The binder covers a face of NapD, a bacterial chaperone of periplasmic nitrate reductase, made of beta strands and adjoining loops. This surface mixes small, hydrophobic and charged side chains, and the binder is a 91-residue minibinder that lays its own strands against it.

Target sequence: MIVSGVVIETLPGSADVVAARLRAVAQIAVEGSDGDCRLAAIWEGESGEALERFAEDLLAGDEQILGVFPVYVGEDEE

Starting binder sequence: QTLELKVTLEADIEELLSSGRVAKEAVEIELPDGSNAFLIPVLIGRKKKSFEAFAFVFLKNGPADVTIRARIERVSPDRVRADFTVTIRVQ

Here is the predicted structure of the unmutated complex.
């Protein structure tokens, strides 16, 4: 299992709307925003490959999301 | 341009352990220039009893990325604490 801090970039002005939609999405918790185009979020899942798939699905399903950028990763041993 | 921050995070360890991640709300830190940062304590390993604080800094003026990382250590039976200094570079 890993825990990752991610920055989610959105269309300008869309950060809060996207954050609200992400509250229904499992494995990710939005913790803050710049109120405009960037979200700070924590992702938890099985592997880096799972994070890549999660990011791809998010980008495909939400036209207001421009990118998901992992900025650090922690591993949970055992 | 370089900004330096000193941050202390203290938390009740039972609440962090029971939540498994962030306390009830992220700790928001207002920076002197109107920018903001979010410190988010995260449980990395229950068996290691290791906490990290993920920090996101959103600068108001210009693009800059800074990752703030702190390890939260138990300082008493019921409290944890992290101290760190962050250097932020603005391009």

All structures and changes in binding described here are a computational model's predictions, and none is an experimental observation. Each candidate is made from the best design so far, called the current lead, and compared with it. Mutations are always in the binder.

Q: The first candidate carries R46L, in the binder's third strand. How does it compare with the starting design?

A: It is a better predicted binder and becomes the current lead. The arginine only grazes target D76, whereas the leucine rests against it. The whole binder also shifts, bringing its A23 to target E31 and breaking the salt bridge from its R21 to target E44, so the gain may owe as much to repositioning as to the leucine's own contact.

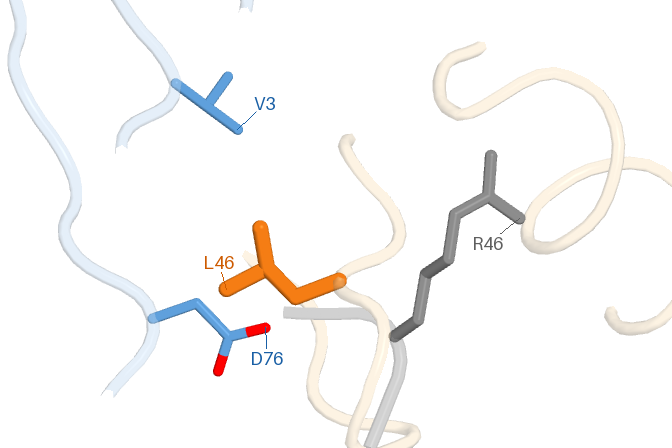
R46L near target V3 and D76, with the old binder laid onto the new pose, the old side chain gray, the new one orange and target residues blue. Each close-up shows one of several predicted models, with close polar atoms joined by dashes; the discussion ignores those that don't recur across predictions.

Q: What follows from F56I, in the binder's fourth strand?

A: It is expected to reduce affinity and is dropped. The phenylalanine spreads over target G5, V6, V7, A40, I42 and V71, while isoleucine reaches only A40. A short, branched side chain apparently cannot cover this patch as a flat ring does.

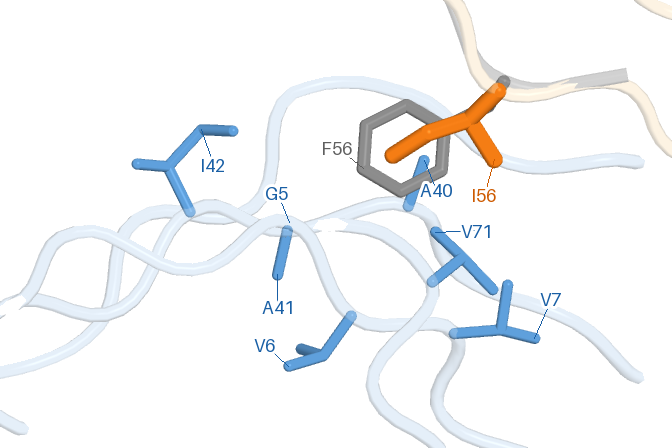
F56I with target G5, V6, V7, A40, A41, I42 and V71.

Q: How does leucine fare at the same position, as F56L?

A: The calculation strongly disfavors it. The model no longer places the binder with confidence, so the leucine's contacts cannot be read. Since leucine is also hydrophobic, greasiness alone seems insufficient here.

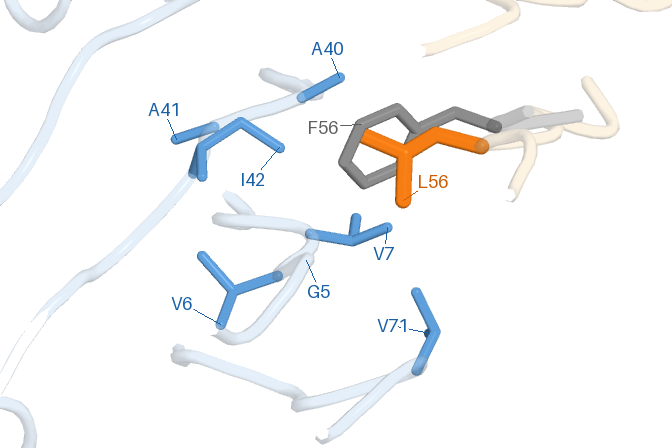
F56L with target G5, V6, V7, A40, A41, I42 and V71.

Q: Nearby on that strand, what is the effect of F54H?

A: This candidate ranks worse. Either ring touches target Y72, but with histidine the binder's I44 loses Y72 and its F56 loses target V6. The smaller, more polar ring may support the surrounding hydrophobic packing less well.

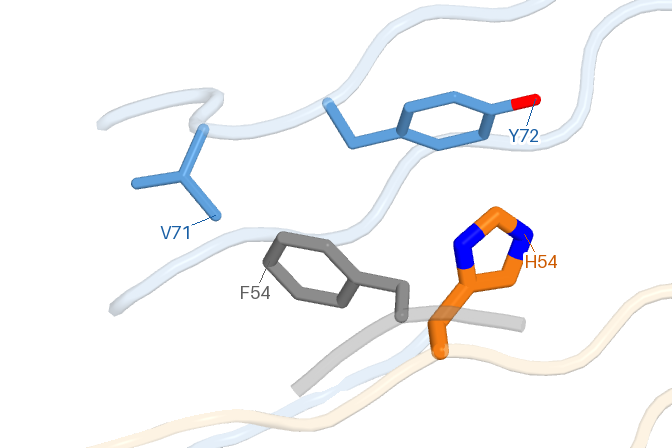
F54H with target V71 and Y72.

Q: What happens with histidine at position 56, in F56H?

A: The result is a far poorer predicted binder, with no reliable placement on the target. Histidine keeps a flat ring, but its polar nitrogens are probably ill suited to the glycine, alanine and valines that the phenylalanine covers.

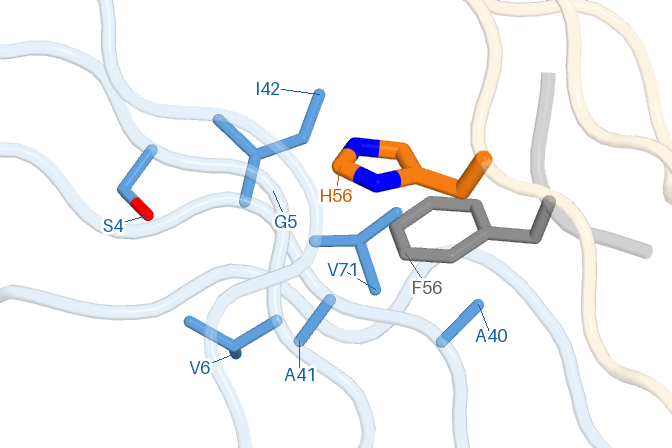
F56H with target S4, G5, V6, A40, A41, I42 and V71.

Q: K49G removes a lysine side chain from the fourth strand. What does the model make of it?

A: The mutation is predicted to be helpful and is carried forward. Neither residue has a lasting contact with the target. Elsewhere, binder K24 takes over from R21 as the salt-bridge partner of target E31. Glycine's flexibility may permit a small adjustment, but the contacts do not establish the cause.

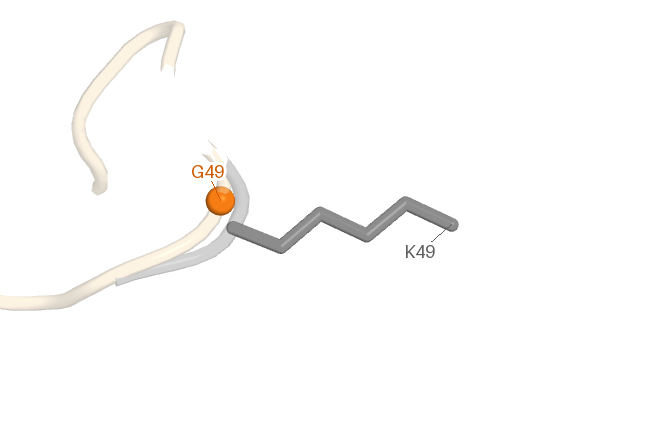
K49G, with no target residue close enough to be drawn.

Q: E73R reverses a charge in the binder's fifth strand. How does this candidate rank?

A: It ranks far worse, and its position on the target becomes uncertain. The glutamate has no steady target contact, so the interface does not explain the result. An effect on the binder's own fold is one possibility.

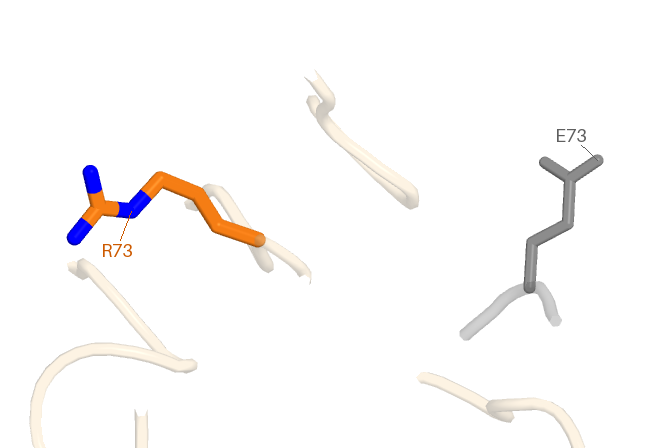
E73R, with the variant laid onto the earlier design's pose and no target residue close enough to be drawn.

Q: What does the same reversal do in the fourth strand, as E52R?

A: It is disfavored by the calculation. The glutamate lies against target Y72 and hydrogen bonds to it, whereas arginine only brushes Y72 and E75. The salt bridge from binder K24 to target E31 also gives way to one from R21. A well-placed hydrogen bond seems worth more here than a positive charge loosely near an acid.

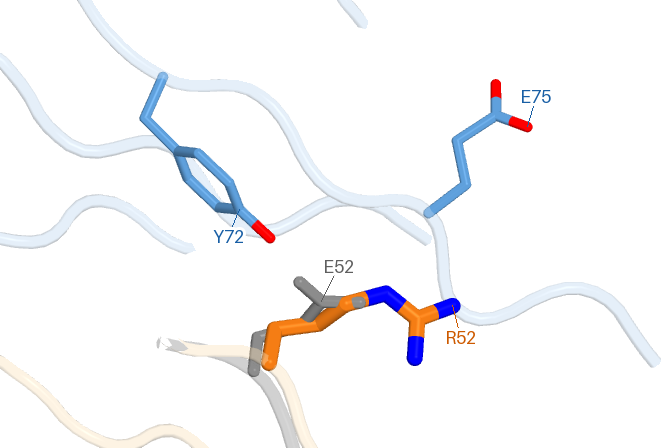
E52R with target Y72 and E75.

Q: L59N puts a polar side chain further along the fourth strand. What is the outcome?

A: The mutation is predicted to be harmful. Both residues make a backbone hydrogen bond to target R38, so the local contact does not account for the loss. The visible difference lies elsewhere, as binder R21 again replaces K24 at target E31.

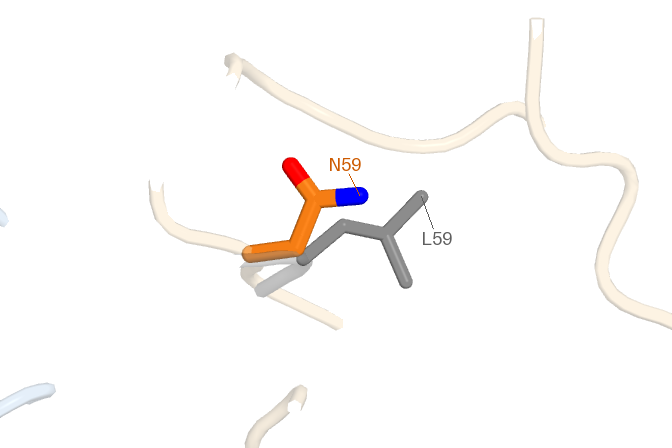
L59N, with no target residue close enough to be drawn.

Q: F54Y adds a single hydroxyl to the ring. How much does that matter?

A: It is expected to reduce affinity sharply. In the current lead, F54 touches target G5, I42 and Y72. Tyrosine keeps Y72 but trades G5 and I42 for V71. Together with the histidine result, this suggests that the site prefers a ring with no polar atoms.

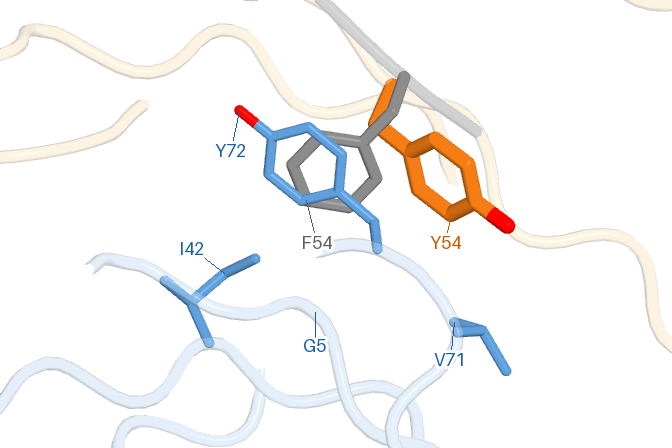
F54Y with target G5, I42, V71 and Y72.

Q: What comes of placing a large aromatic residue at position 52, with E52W?

A: This is a much poorer predicted binder. Tryptophan touches target V3 and S4 as well as Y72, but the hydrogen bond to Y72 disappears and binder F56 loses target V6. Its bulk may disturb the neighboring fit, so a wider footprint need not be an advantage.

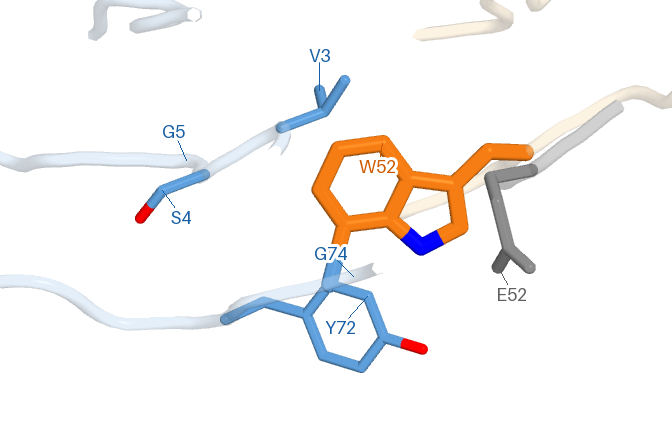
E52W with target V3, S4, G5, Y72 and G74.

Q: The current lead now includes K49G. How does F56L behave in this background?

A: Once again it ranks far worse, and the model cannot settle on a binding position. The phenylalanine covers target G5, V6, V7, A40 and V71 in this lead, and its ring appears as necessary as before.

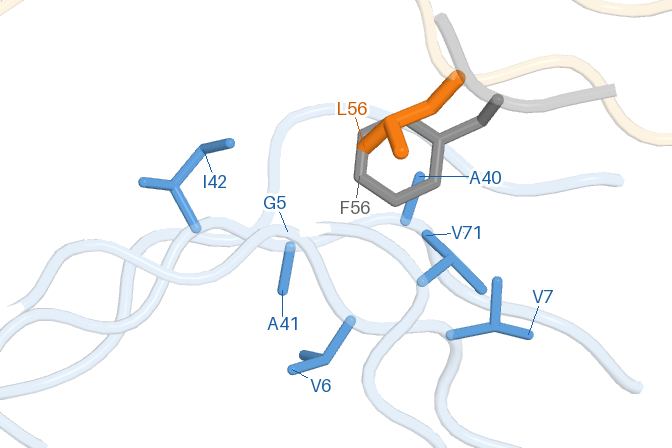
F56L with target G5, V6, V7, A40, A41, I42 and V71.

Q: K47R exchanges one positive side chain for another in a binder loop. What changes?

A: The mutation is expected to enhance affinity, and this candidate becomes the current lead. Lysine touches target D76 and makes a backbone hydrogen bond to it. Arginine keeps both interactions, adds salt bridges to target E44 and D76, and reaches E78, as does binder K48. Its broad guanidinium group probably engages this cluster of acids better than lysine's single amino group.

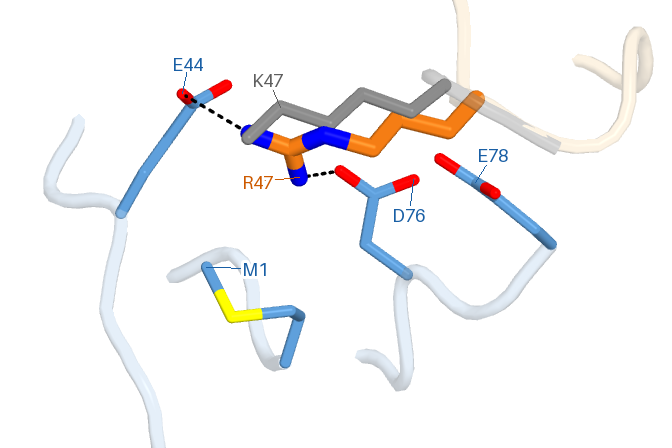
K47R with target M1, E44, D76 and E78.

Q: In another binder loop, what is the effect of R21S?

A: It ranks worse. In the current lead, R21 forms salt bridges with target E44 and D76. Serine instead hydrogen bonds to target E31, which binder K24 lets go. A short, neutral side chain evidently offers too little to replace those charge pairs.

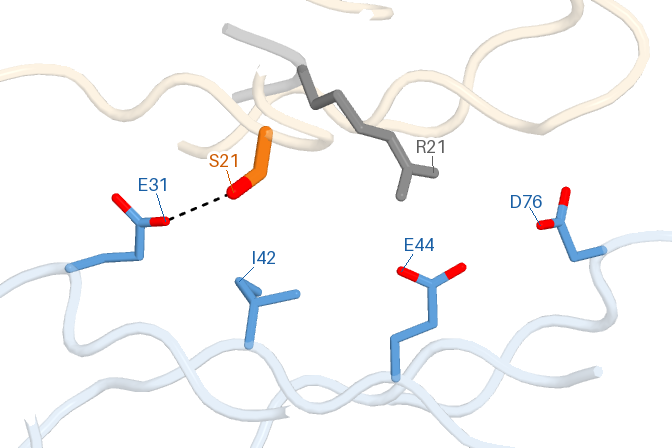
R21S with target E31, I42, E44 and D76.

Q: This candidate combines F38L in the third strand with L59P in the fourth. How does the pair do?

A: The calculation favors it, and both mutations are kept. Leucine preserves the contact with target D34, and proline preserves the backbone hydrogen bond to target R38, presumably through its carbonyl because it has no amide hydrogen. Binder R47 gains target M1, while F56 loses target I42 and F58 loses target S33. These small changes give no clear explanation, and neither mutation can be credited alone.

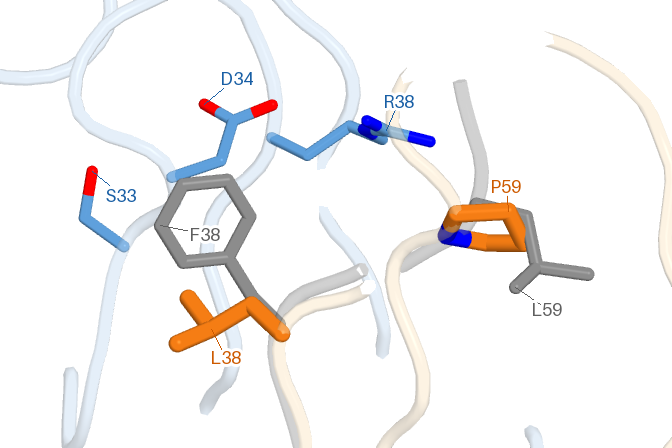
F38L and L59P with target S33, D34 and R38.

Q: What results from pairing V22N, in the second strand, with E52Y?

A: The pair makes a poorer predicted binder. Asparagine keeps the valine's contact with target E31 and adds a hydrogen bond, while position 52 leaves target Y72 for V3. The binder shifts, and its R21 loses the salt bridges to target E44 and D76. The outcome fits the earlier replacements of E52, but the two mutations cannot be separated.

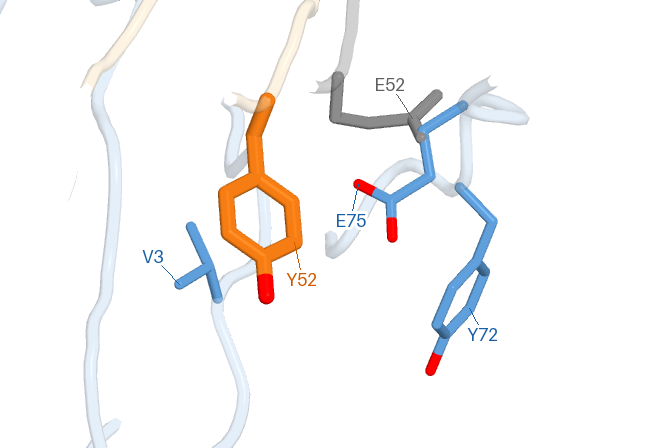
E52Y with target V3, Y72 and E75.

Q: How does the binder respond to R21M together with F58N, in the fourth strand?

A: The combination is predicted to be very harmful and leaves no dependable model of the complex. It removes both the charge that pairs with target E44 and D76 and the ring that lies across target V7, R38, L39 and A40. Either loss could contribute.

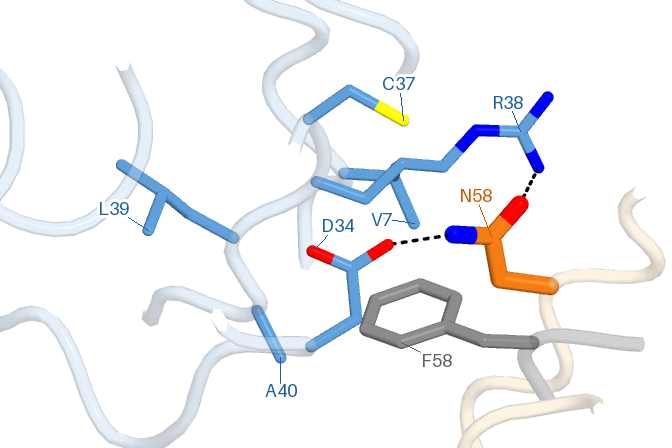
F58N with target V7, D34, C37, R38, L39 and A40.

Q: What happens when R21G is the only mutation?

A: The calculation strongly disfavors this candidate. The salt bridges to target E44 and D76 vanish, and glycine makes no lasting target contact. It fares worse than serine did in an earlier lead, perhaps because it offers no substitute hydrogen bond and also loosens the loop.

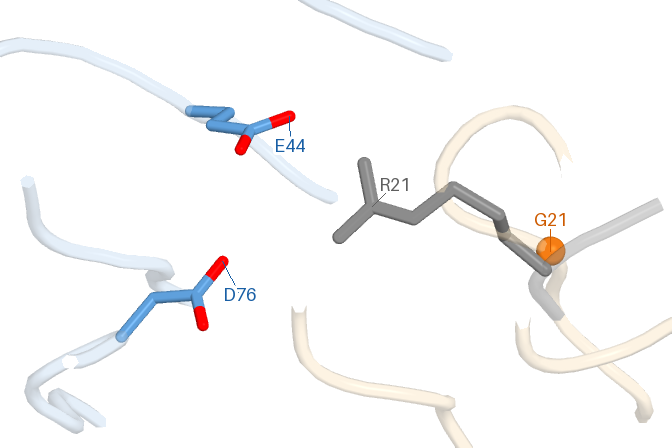
R21G with target E44 and D76.

Q: And how does F58L fare by itself?

A: It ranks far worse. Leucine retains target V7 and R38 and picks up S33, but it no longer reaches L39 or A40. As at position 56, the breadth of the aromatic ring seems to matter.

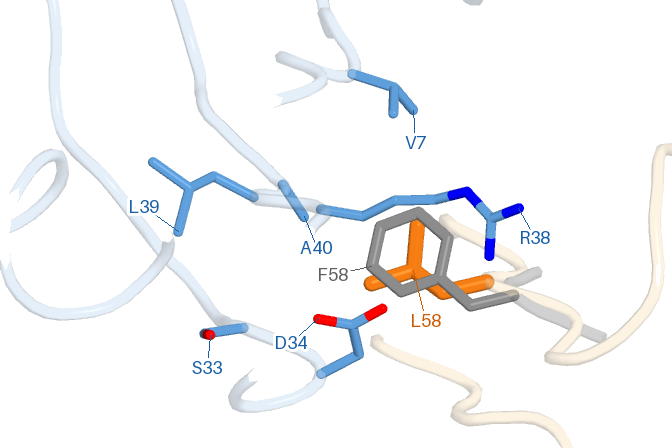
F58L with target V7, S33, D34, R38, L39 and A40.

The best design overall is the candidate that added F38L and L59P to R46L, K49G and K47R. It is a far better predicted binder than the starting design, and its interface is modelled with confidence.

Final binder sequence: QTLELKVTLEADIEELLSSGRVAKEAVEIELPDGSNALLIPVLIGLRKGSFEAFAFVFPKNGPADVTIRARIERVSPDRVRADFTVTIRVQ

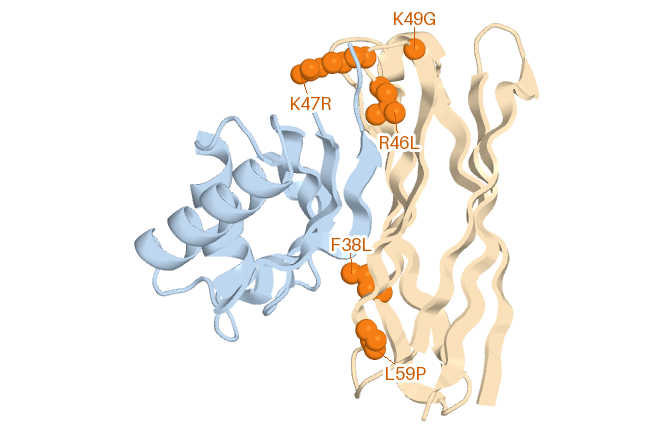
The whole final complex, with the target pale blue, the binder pale orange and the side chains that differ from the start as orange spheres.

On this target, the predictions favor a row of phenylalanines along one binder strand. F54 covers target G5, I42 and Y72, F56 covers target G5, V6, V7, A40 and V71, and F58 covers target V7, R38, L39 and A40. Smaller aliphatic residues are disfavored at 56 and 58, as are polar rings at 54 and 56.

Around this core, the predictions favor positive charges facing the target's acids: arginine at binder position 21 for E44 and D76, and arginine at 47 for D76, with leucine at 46 alongside. Binder K24 pairs with target E31 in the final model, though it is never mutated. Glutamate is preferred at 52, beside target Y72, and position 59 keeps a backbone hydrogen bond to target R38 with every residue tried.

The calculations argue against shortening R21, putting arginine or a bulky ring at 52, and reversing the charge at 73. That last result, like the predicted benefit of glycine at 49, shows that positions with no steady target contact can still matter.